The target is AAA FAMILY ATPASE, P60 KATANIN, from Sulfolobaceae.

Target sequence: MSAQVMLEDMARKYAILAVKADKEGKVDDAITYYKKAIEVLSQIIVLYPESVARTAYEQMINEYKKRISYLEKVLPASSDGSG

Starting nanobody: QVQLVESGGGLVQAGGSLRLSCAASGRNASFLSYGWFRQAPGKERDIVAAIFILIGAAYYADSVKGRFTISRDNAKNTVYLQMNSLKPEDTAVYYCNAVYESETTGEIKASWGQGTQVTVSS

Structure prediction before any mutation:
């Protein structure tokens, strides 16, 4: 198994876990799994800068960062209970 | 702006062991992962092992699994590669890298060490 395939499988694993936790409303878990997926994707784009899939990986990183930012806004409860 | 310094390479007999070290220094960086890579003459650079900081797990190329161990010393900001049961095909220049997010730009960046030669004789 090539290193690229191994890393891609690992990123896919964390992305699946992130989406599942997100759908189940497990906000802390979702944030953590999105961050883990970003860690792996970041290594892939560094190692394989000439890959035809680089743009897709960069788009995934950006999408996950946006989702994390949204989830962090709904995670802390306000003092009046509004979110 | 992360600098990496490798050490620990050398000449060793087949079946022997070496421990490589990679010390990272730099500011304004949120580290994501470290990796060890190797490049033999006439070959492309291949990943040997990686450790992901948040995940906390290590991953290995099949060719070194069970023989090599990557580890990290959080206090020293240093990553290691313990290489056991060395074979002549492990002969290569070994590089460490660090992948990080720039705290000033948010950009994903990598730094590479200068490389350290490992030679395994039969």
């Amino acid at each position: 198994m090539s290193a690229q395939v191994m890393l891609e499988d690992m990123a896919r694993k964390y992305a699946i876990l992130a989406v599942k936790a997100d759908k189940e409303g497990k906000v802390d878990d979702a944030i953590t799994y999105y961050k883990k997926a970003i860690e792996v994707l970041s290594q892939i784009i560094v190692l394989y800068p000439e890959s035809v899939a680089r743009t897709a990986y960069e788009q995934m990183i950006n999408e996950y960062k946006k989702r994390i930012s949204y989830l962090e806004k709904v995670l802390p409860a306000s003092s009046d209970g509004s979110g | 702006q992360v600098q990496l310094v490798e050490s620990g390479g050398g000449l060793v007999q087949a079946g022997g062991s070496l421990r490589l070290s990679c010390a990272a220094s730099g500011r304004n960086a949120s580290f994501l992962s470290y990796g060890w890579f190797r490049q033999a003459p006439g070959k492309e650079r291949d990943i040997v092992a990686a450790i992901f900081i948040l995940i906390g797990a290590a991953y290995y190329a099949d060719s070194v699994k069970g023989r090599f161990t990557i580890s990290r010393d959080n206090a020293k900001n240093t990553v290691y590669l313990q290489m056991n049961s060395l074979k002549p095909e492990d002969t290569a220049v070994y590089y460490c890298n660090a992948v990080y997010e720039s705290e000033t730009t948010g950009e994903i960046k990598a730094s590479w060490g200068q490389g350290t030669q490992v030679t395994v004789s039969s």

Everything reported here, structures and binding effects alike, was computed, and nothing was measured. Residues are numbered sequentially along each chain, not by an antibody scheme.

Trial 1 combined two mutations in the nanobody, F52T in CDR2 and I108N in CDR3. F52 lay against the target's L7, M10, E39, V40 and Q43, while I108 contacted the target's S42 and I45. The pair is predicted to be harmful, and the starting design remained the incumbent. The variant gave no reliable model of either new side chain at the interface. A plausible reason is that both mutations replaced a hydrophobic side chain with a smaller, polar one, although the two effects cannot be separated.

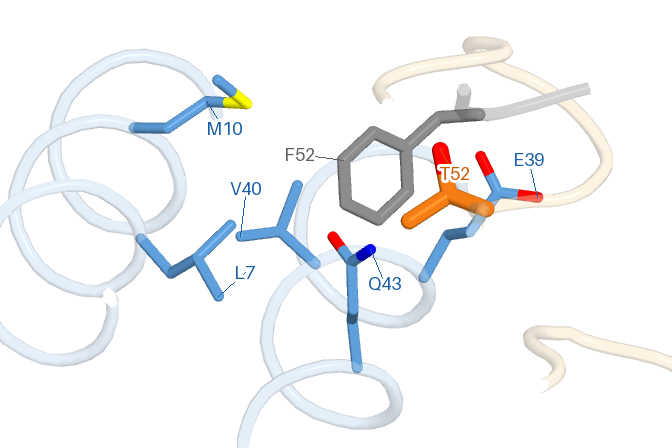
Close-up of F52T, with the old side chain in gray, the new one in orange and the target's L7, M10, E39, V40 and Q43 in blue. Each close-up shows one of several predicted models, with close polar atoms joined by dashes; the text goes by what most predictions agree on, which may be fewer bonds.

Trial 2 made a single mutation in CDR3, V99I. V99 sat against the target's S42, Q43 and V46. The change is expected to reduce affinity, so the incumbent stood. Isoleucine is as hydrophobic as valine but one carbon larger, so limited room at this position may be the cause. With no trustworthy placement for the new side chain, that remains a guess.

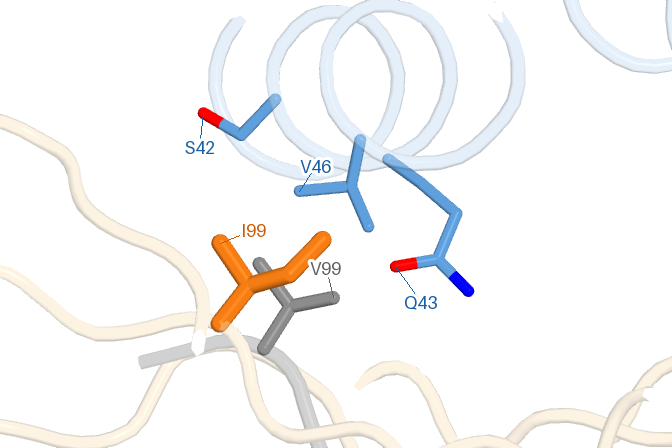
Close-up of V99I, showing the old and new side chains with the target's S42, Q43 and V46.

Trial 3 brought together I53H in CDR2 and N97H and I108G in CDR3. I53 made only slight contact with the target's E39, and N97 was similarly marginal against Q43, V46 and L47. I108 was the more engaged of the three, resting on S42 and I45. The modelled interface deteriorated, and the incumbent was kept. None of the replacements could be placed with confidence. Glycine has no side chain to fill the space left by I108, which may have contributed, but the trial does not separate that loss from the two histidines.

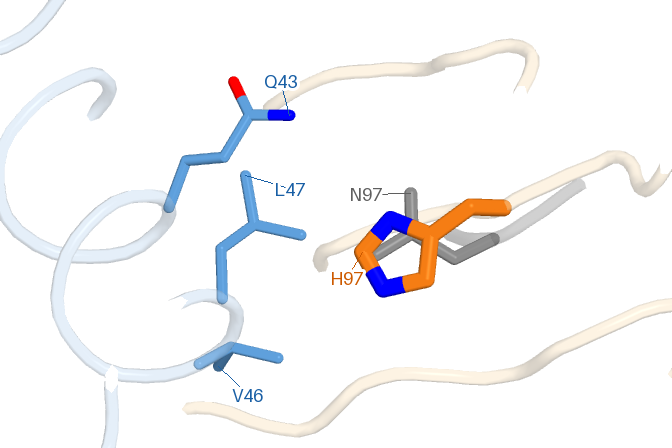
Close-up of N97H, showing the old and new side chains with the target's Q43, V46 and L47.

Trial 4 exchanged hydrophobic residues for other hydrophobic residues: L32I in CDR1, with F52M and L54I in CDR2. L32 contacted the target's E39. F52 covered L7, M10, E39, V40 and Q43, and L54 lay along K35, K36 and E39 while its backbone hydrogen-bonded to E39. Together the mutations are predicted to be deleterious, and the incumbent did not change. The model again offered no dependable contacts for the new residues. Since hydrophobic character was preserved, side-chain shape probably matters here, including the loss of the aromatic ring at position 52.

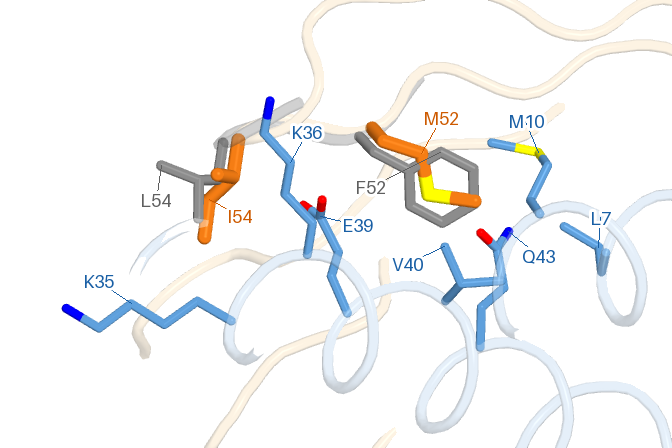
Close-up of F52M and L54I, showing the old and new side chains with the target's L7, M10, K35, K36, E39, V40 and Q43.

Trial 5 tested Y59L alone, in CDR2. Y59 rested on two target methionines, M6 and M10. The mutation is predicted to be beneficial, and the variant became the new incumbent. L59 kept its contact with M6 and touched L7 in place of M10. A purely aliphatic side chain probably suits this greasy patch better than tyrosine, which carries a polar hydroxyl.

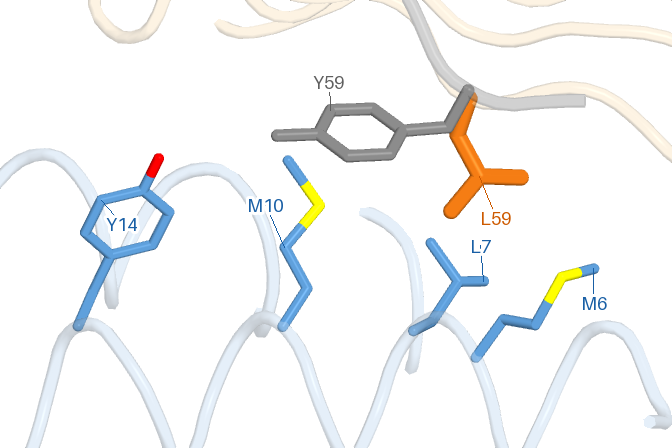
Close-up of Y59L, showing the old and new side chains with the target's M6, L7, M10 and Y14.

Trial 6 added two CDR2 mutations, I53V and A57D. I53 grazed the target's E39, and A57 had no lasting contact with the target. The combination is expected to enhance affinity, and it was carried forward as the incumbent. V53 still grazed E39, while D57 came into light contact with the target's Y14. Contacts this slight do not explain the improvement, nor do they show which mutation was responsible.

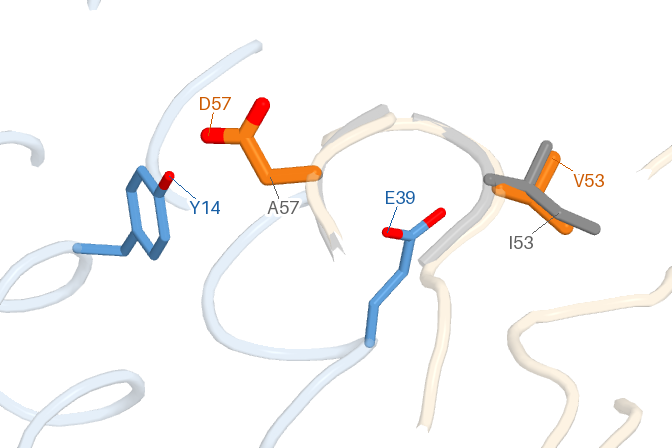
Close-up of I53V and A57D, showing the old and new side chains with the target's Y14 and E39.

Trial 7 joined I55G and A58K in CDR2 with A110G in CDR3. I55 contacted the target's M10, Y14 and K36, and its backbone hydrogen-bonded to E39. A58 had no lasting contact, and A110 lay against V46. The modelled interface improved by a large margin, and this variant replaced the incumbent. G55 and G110 kept only faint contact with K36 and V46 respectively, and K58 still did not engage the target. Elsewhere, D57 gained a hydrogen bond to Y14 and a salt bridge with K36, and S33 gained a hydrogen bond to Q43, while L54 no longer lay against E39. The new polar and charged contacts made by D57 and S33 probably outweighed the lost packing, but the trial does not apportion credit among its three mutations.

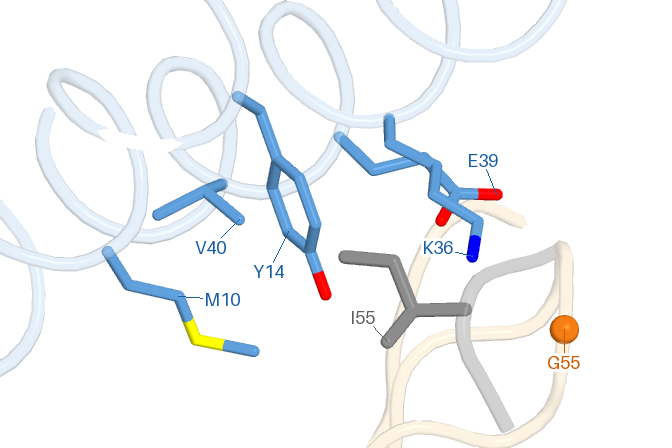
Close-up of I55G, showing the old and new side chains with the target's M10, Y14, K36, E39 and V40.

Trial 8 paired S33H in CDR1 with N97G in CDR3. S33 held the hydrogen bond to the target's Q43, and N97 touched Q43 and V46 lightly. The pair is predicted to be strongly harmful, and the incumbent stayed in place. Neither new residue was modelled reliably. Histidine is much larger than serine and may not fit where S33 reached Q43, though the contribution of N97G is unknown.

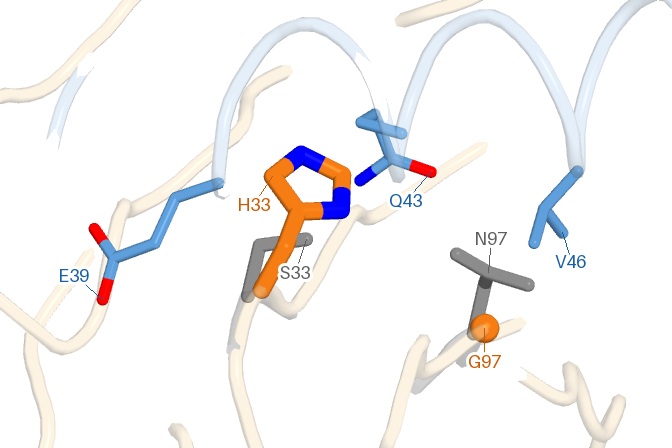
Close-up of S33H and N97G, with the variant laid onto the earlier design's pose and the target's E39, Q43 and V46 shown.

Trial 9 altered three loop positions: Y34L in CDR1, D57S in CDR2 and V99A in CDR3. Y34 brushed the target's Q43. D57 contacted M10, hydrogen-bonded to Y14 and formed the salt bridge with K36, and V99 lay against S42, Q43 and V46. A large drop in affinity is expected, and the incumbent was retained. S57 kept the hydrogen bond to Y14 but lost the salt bridge and the contact with M10. A99 no longer reached S42, and L34 made no lasting contact. N97 gained a hydrogen bond to Q43, which evidently did not compensate. Loss of the negative charge facing K36 is a likely contributor.

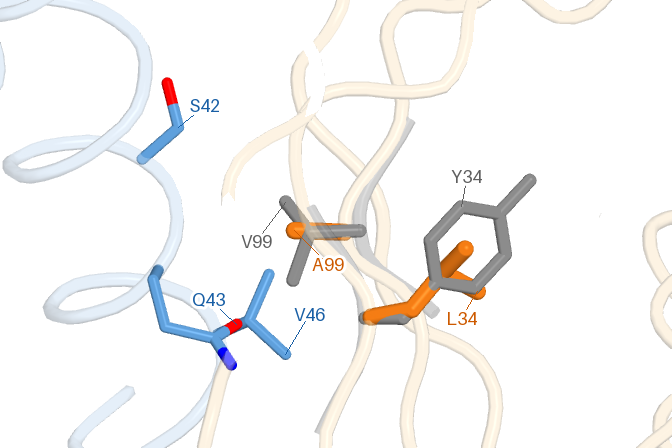
Close-up of V99A and Y34L, showing the old and new side chains with the target's S42, Q43 and V46.

Trial 10 examined position 57 by itself, with D57T. D57 had the same three target partners, M10, Y14 and K36. The mutation is predicted to be deleterious, and the incumbent held. T57 preserved both the contact with M10 and the hydrogen bond to Y14, but not the salt bridge. Because threonine is uncharged, the lost attraction to K36 is the most likely explanation.

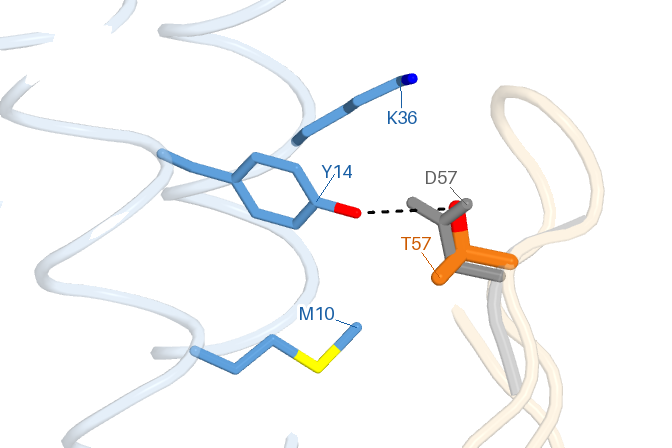
Close-up of D57T, showing the old and new side chains with the target's M10, Y14 and K36.

Trial 11 combined Y34D in CDR1 with L54R and D57Q in CDR2. Y34 touched the target's Q43 lightly. L54 now lay against T32, K35 and K36, with its backbone hydrogen-bonded to E39, and D57 contacted M10, Y14 and K36 as before. The modelled interface deteriorated severely, so the incumbent was unchanged. No reliable contacts emerged for the three new residues. Charge offers a reasonable account: L54R placed a positive side chain near two lysines, while D57Q removed the negative one that had paired with K36.

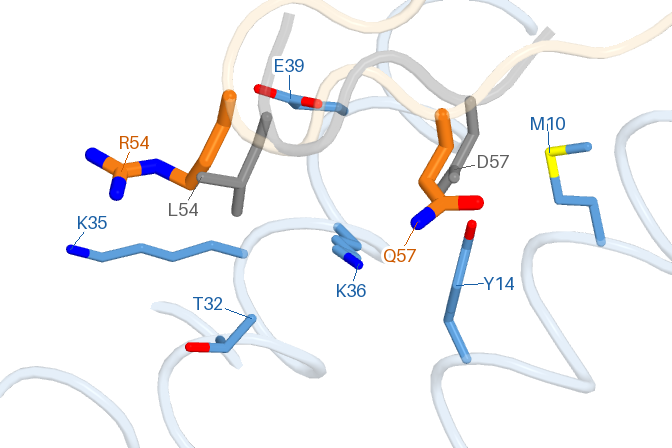
Close-up of L54R and D57Q, showing the old and new side chains with the target's M10, Y14, T32, K35, K36 and E39.

Trial 12 introduced F52H in CDR2 with V99H and E101Y in CDR3. F52 covered the target's L7, M10, E39, V40 and Q43, V99 contacted S42, Q43 and V46, and E101 formed a salt bridge with K65. This set is expected to reduce affinity greatly, and the incumbent was not replaced. The new side chains had no dependable placement. Two hydrophobic residues had become more polar, and tyrosine cannot supply the charge that E101 offered K65; any of these changes could have contributed.

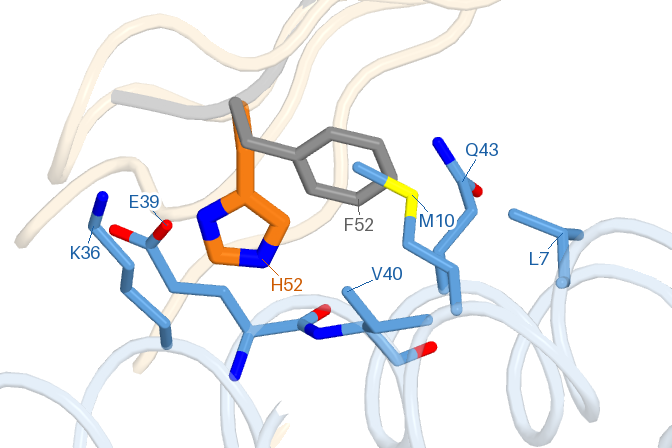
Close-up of F52H, with the variant laid onto the earlier design's pose and the target's L7, M10, K36, E39, V40 and Q43 shown.

Trial 13 changed one CDR2 residue, G55I, restoring the isoleucine of the starting design. G55 had only faint contact with the target's K36. The mutation is predicted to be very harmful, and the incumbent remained. I55 made fuller contact with K36, so added contact did not bring better predicted binding. The bulk of isoleucine may be poorly tolerated in this setting, but the contacts do not account for so large an effect.

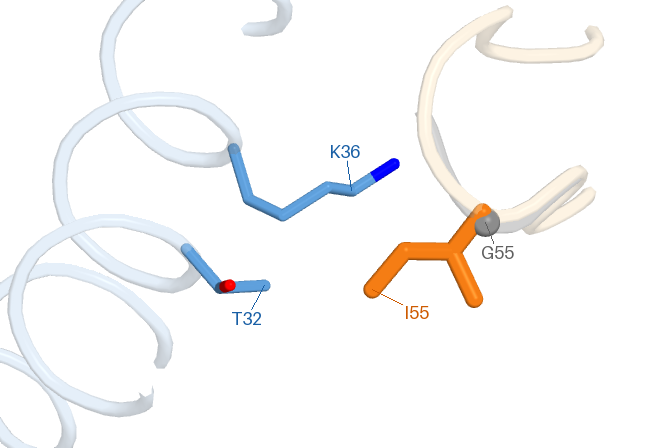
Close-up of G55I, showing the old and new side chains with the target's T32 and K36.

Trial 14 comprised L32T in CDR1 and L54D and L59Y in CDR2. L32 rested on the target's E39. L54 contacted T32, K35 and K36 and hydrogen-bonded to E39 through its backbone, and L59 lay against M6 and L7. The combination is predicted to be highly deleterious, leaving the incumbent as it was. T32 of the nanobody still met E39, and Y59 still met M6 and L7. D54 kept the backbone hydrogen bond and reached K35, but its negative charge sat close to that of E39. Repulsion there is a likely contributor, and a new backbone hydrogen bond from V53 to E39 did not offset the damage.

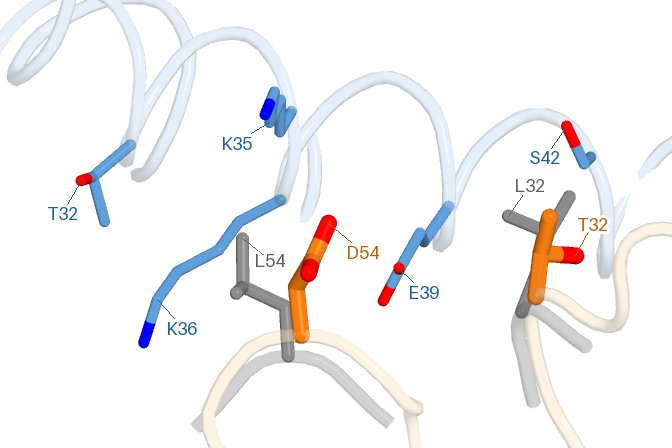
Close-up of L54D and L32T, showing the old and new side chains with the target's T32, K35, K36, E39 and S42.

Trial 15 was the single CDR3 mutation G110D. G110 had slight contact with the target's V46. Affinity is expected to fall, and the incumbent was kept. D110 made more contact with V46 than glycine had, but a charged side chain gains little from a hydrophobic valine, which may explain the result.

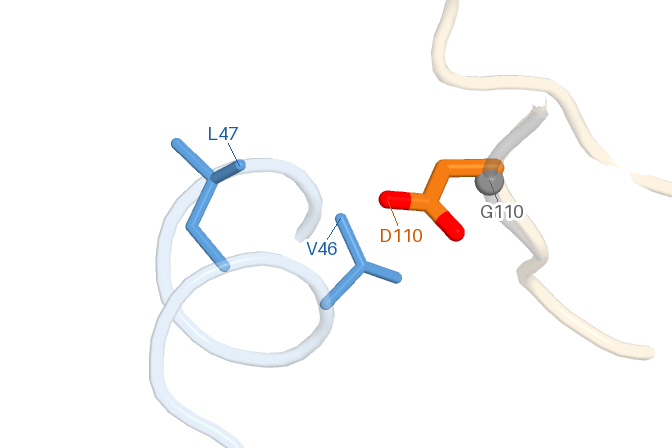
Close-up of G110D, showing the old and new side chains with the target's V46 and L47.

Trial 16 combined L54A and D57E in CDR2 with I108P in CDR3. L54 contacted the target's T32, K35 and K36, with its backbone bonded to E39. D57 engaged M10, Y14 and K36, and I108 lay against S42. The modelled interface deteriorated markedly, and the incumbent stood. A54 kept K36 and the backbone hydrogen bond but lost T32 and K35. E57 retained the hydrogen bond to Y14 and the salt bridge, though not the contact with M10, and P108 still met S42. V53 gained a backbone hydrogen bond to E39, while S33 lost its hydrogen bond to Q43. The smaller side chain at position 54 probably cost useful packing, but its share of the effect is unresolved.

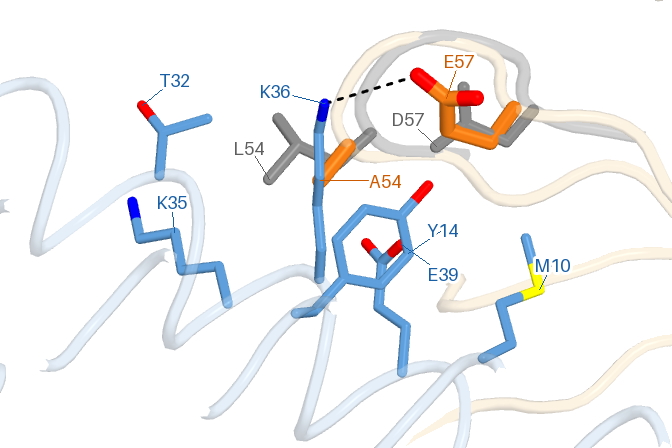
Close-up of L54A and D57E, showing the old and new side chains with the target's M10, Y14, T32, K35, K36 and E39.

The best design overall was therefore the variant from trial 7, which carries I53V, I55G, A57D, A58K, Y59L and A110G. It is predicted to bind far better than the starting nanobody.

Final design: QVQLVESGGGLVQAGGSLRLSCAASGRNASFLSYGWFRQAPGKERDIVAAIFVLGGDKLYADSVKGRFTISRDNAKNTVYLQMNSLKPEDTAVYYCNAVYESETTGEIKGSWGQGTQVTVSS

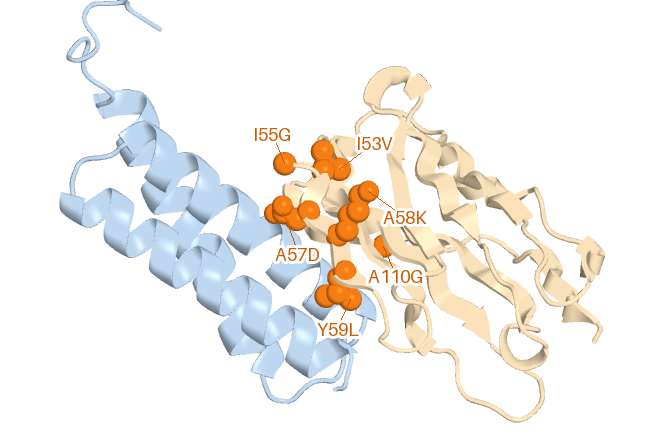
The whole final complex, with the target in pale blue, the nanobody in pale orange and the side chains that differ from the start as orange spheres.

For this target, the predictions favor a hydrophobic core flanked by well-placed charges. Position 52 appears to need a large hydrophobic aromatic residue against L7, M10 and V40; threonine, methionine and histidine all appeared in losing sets, though never alone. Position 99 favors valine, since isoleucine alone was worse and alanine and histidine fared poorly in combinations. Leucine is favored at 59, facing M6 and L7. It also looks best at 54, beside T32, K35 and K36, although every alternative there was tested alongside other mutations.

The clearest polar requirement is a negative charge at 57 to pair with K36: threonine alone lost both the salt bridge and predicted affinity. Aspartate is the safer choice, because glutamate kept the salt bridge but was tried only within a losing set. E101 opposite K65 and S33 opposite Q43 also look worth keeping, with less certainty because their replacements were never isolated. F37 and W112 against L47, and I47 against A3, were not tested.

The predictions advise against isoleucine at 55, where glycine did far better, and against aspartate at 110, near V46. They also give reason to avoid placing positive charge near K35 and K36 or negative charge near E39, although both cautions rest on combined mutations. More contact was not always better: G55I and G110D each increased it and were still predicted to weaken binding.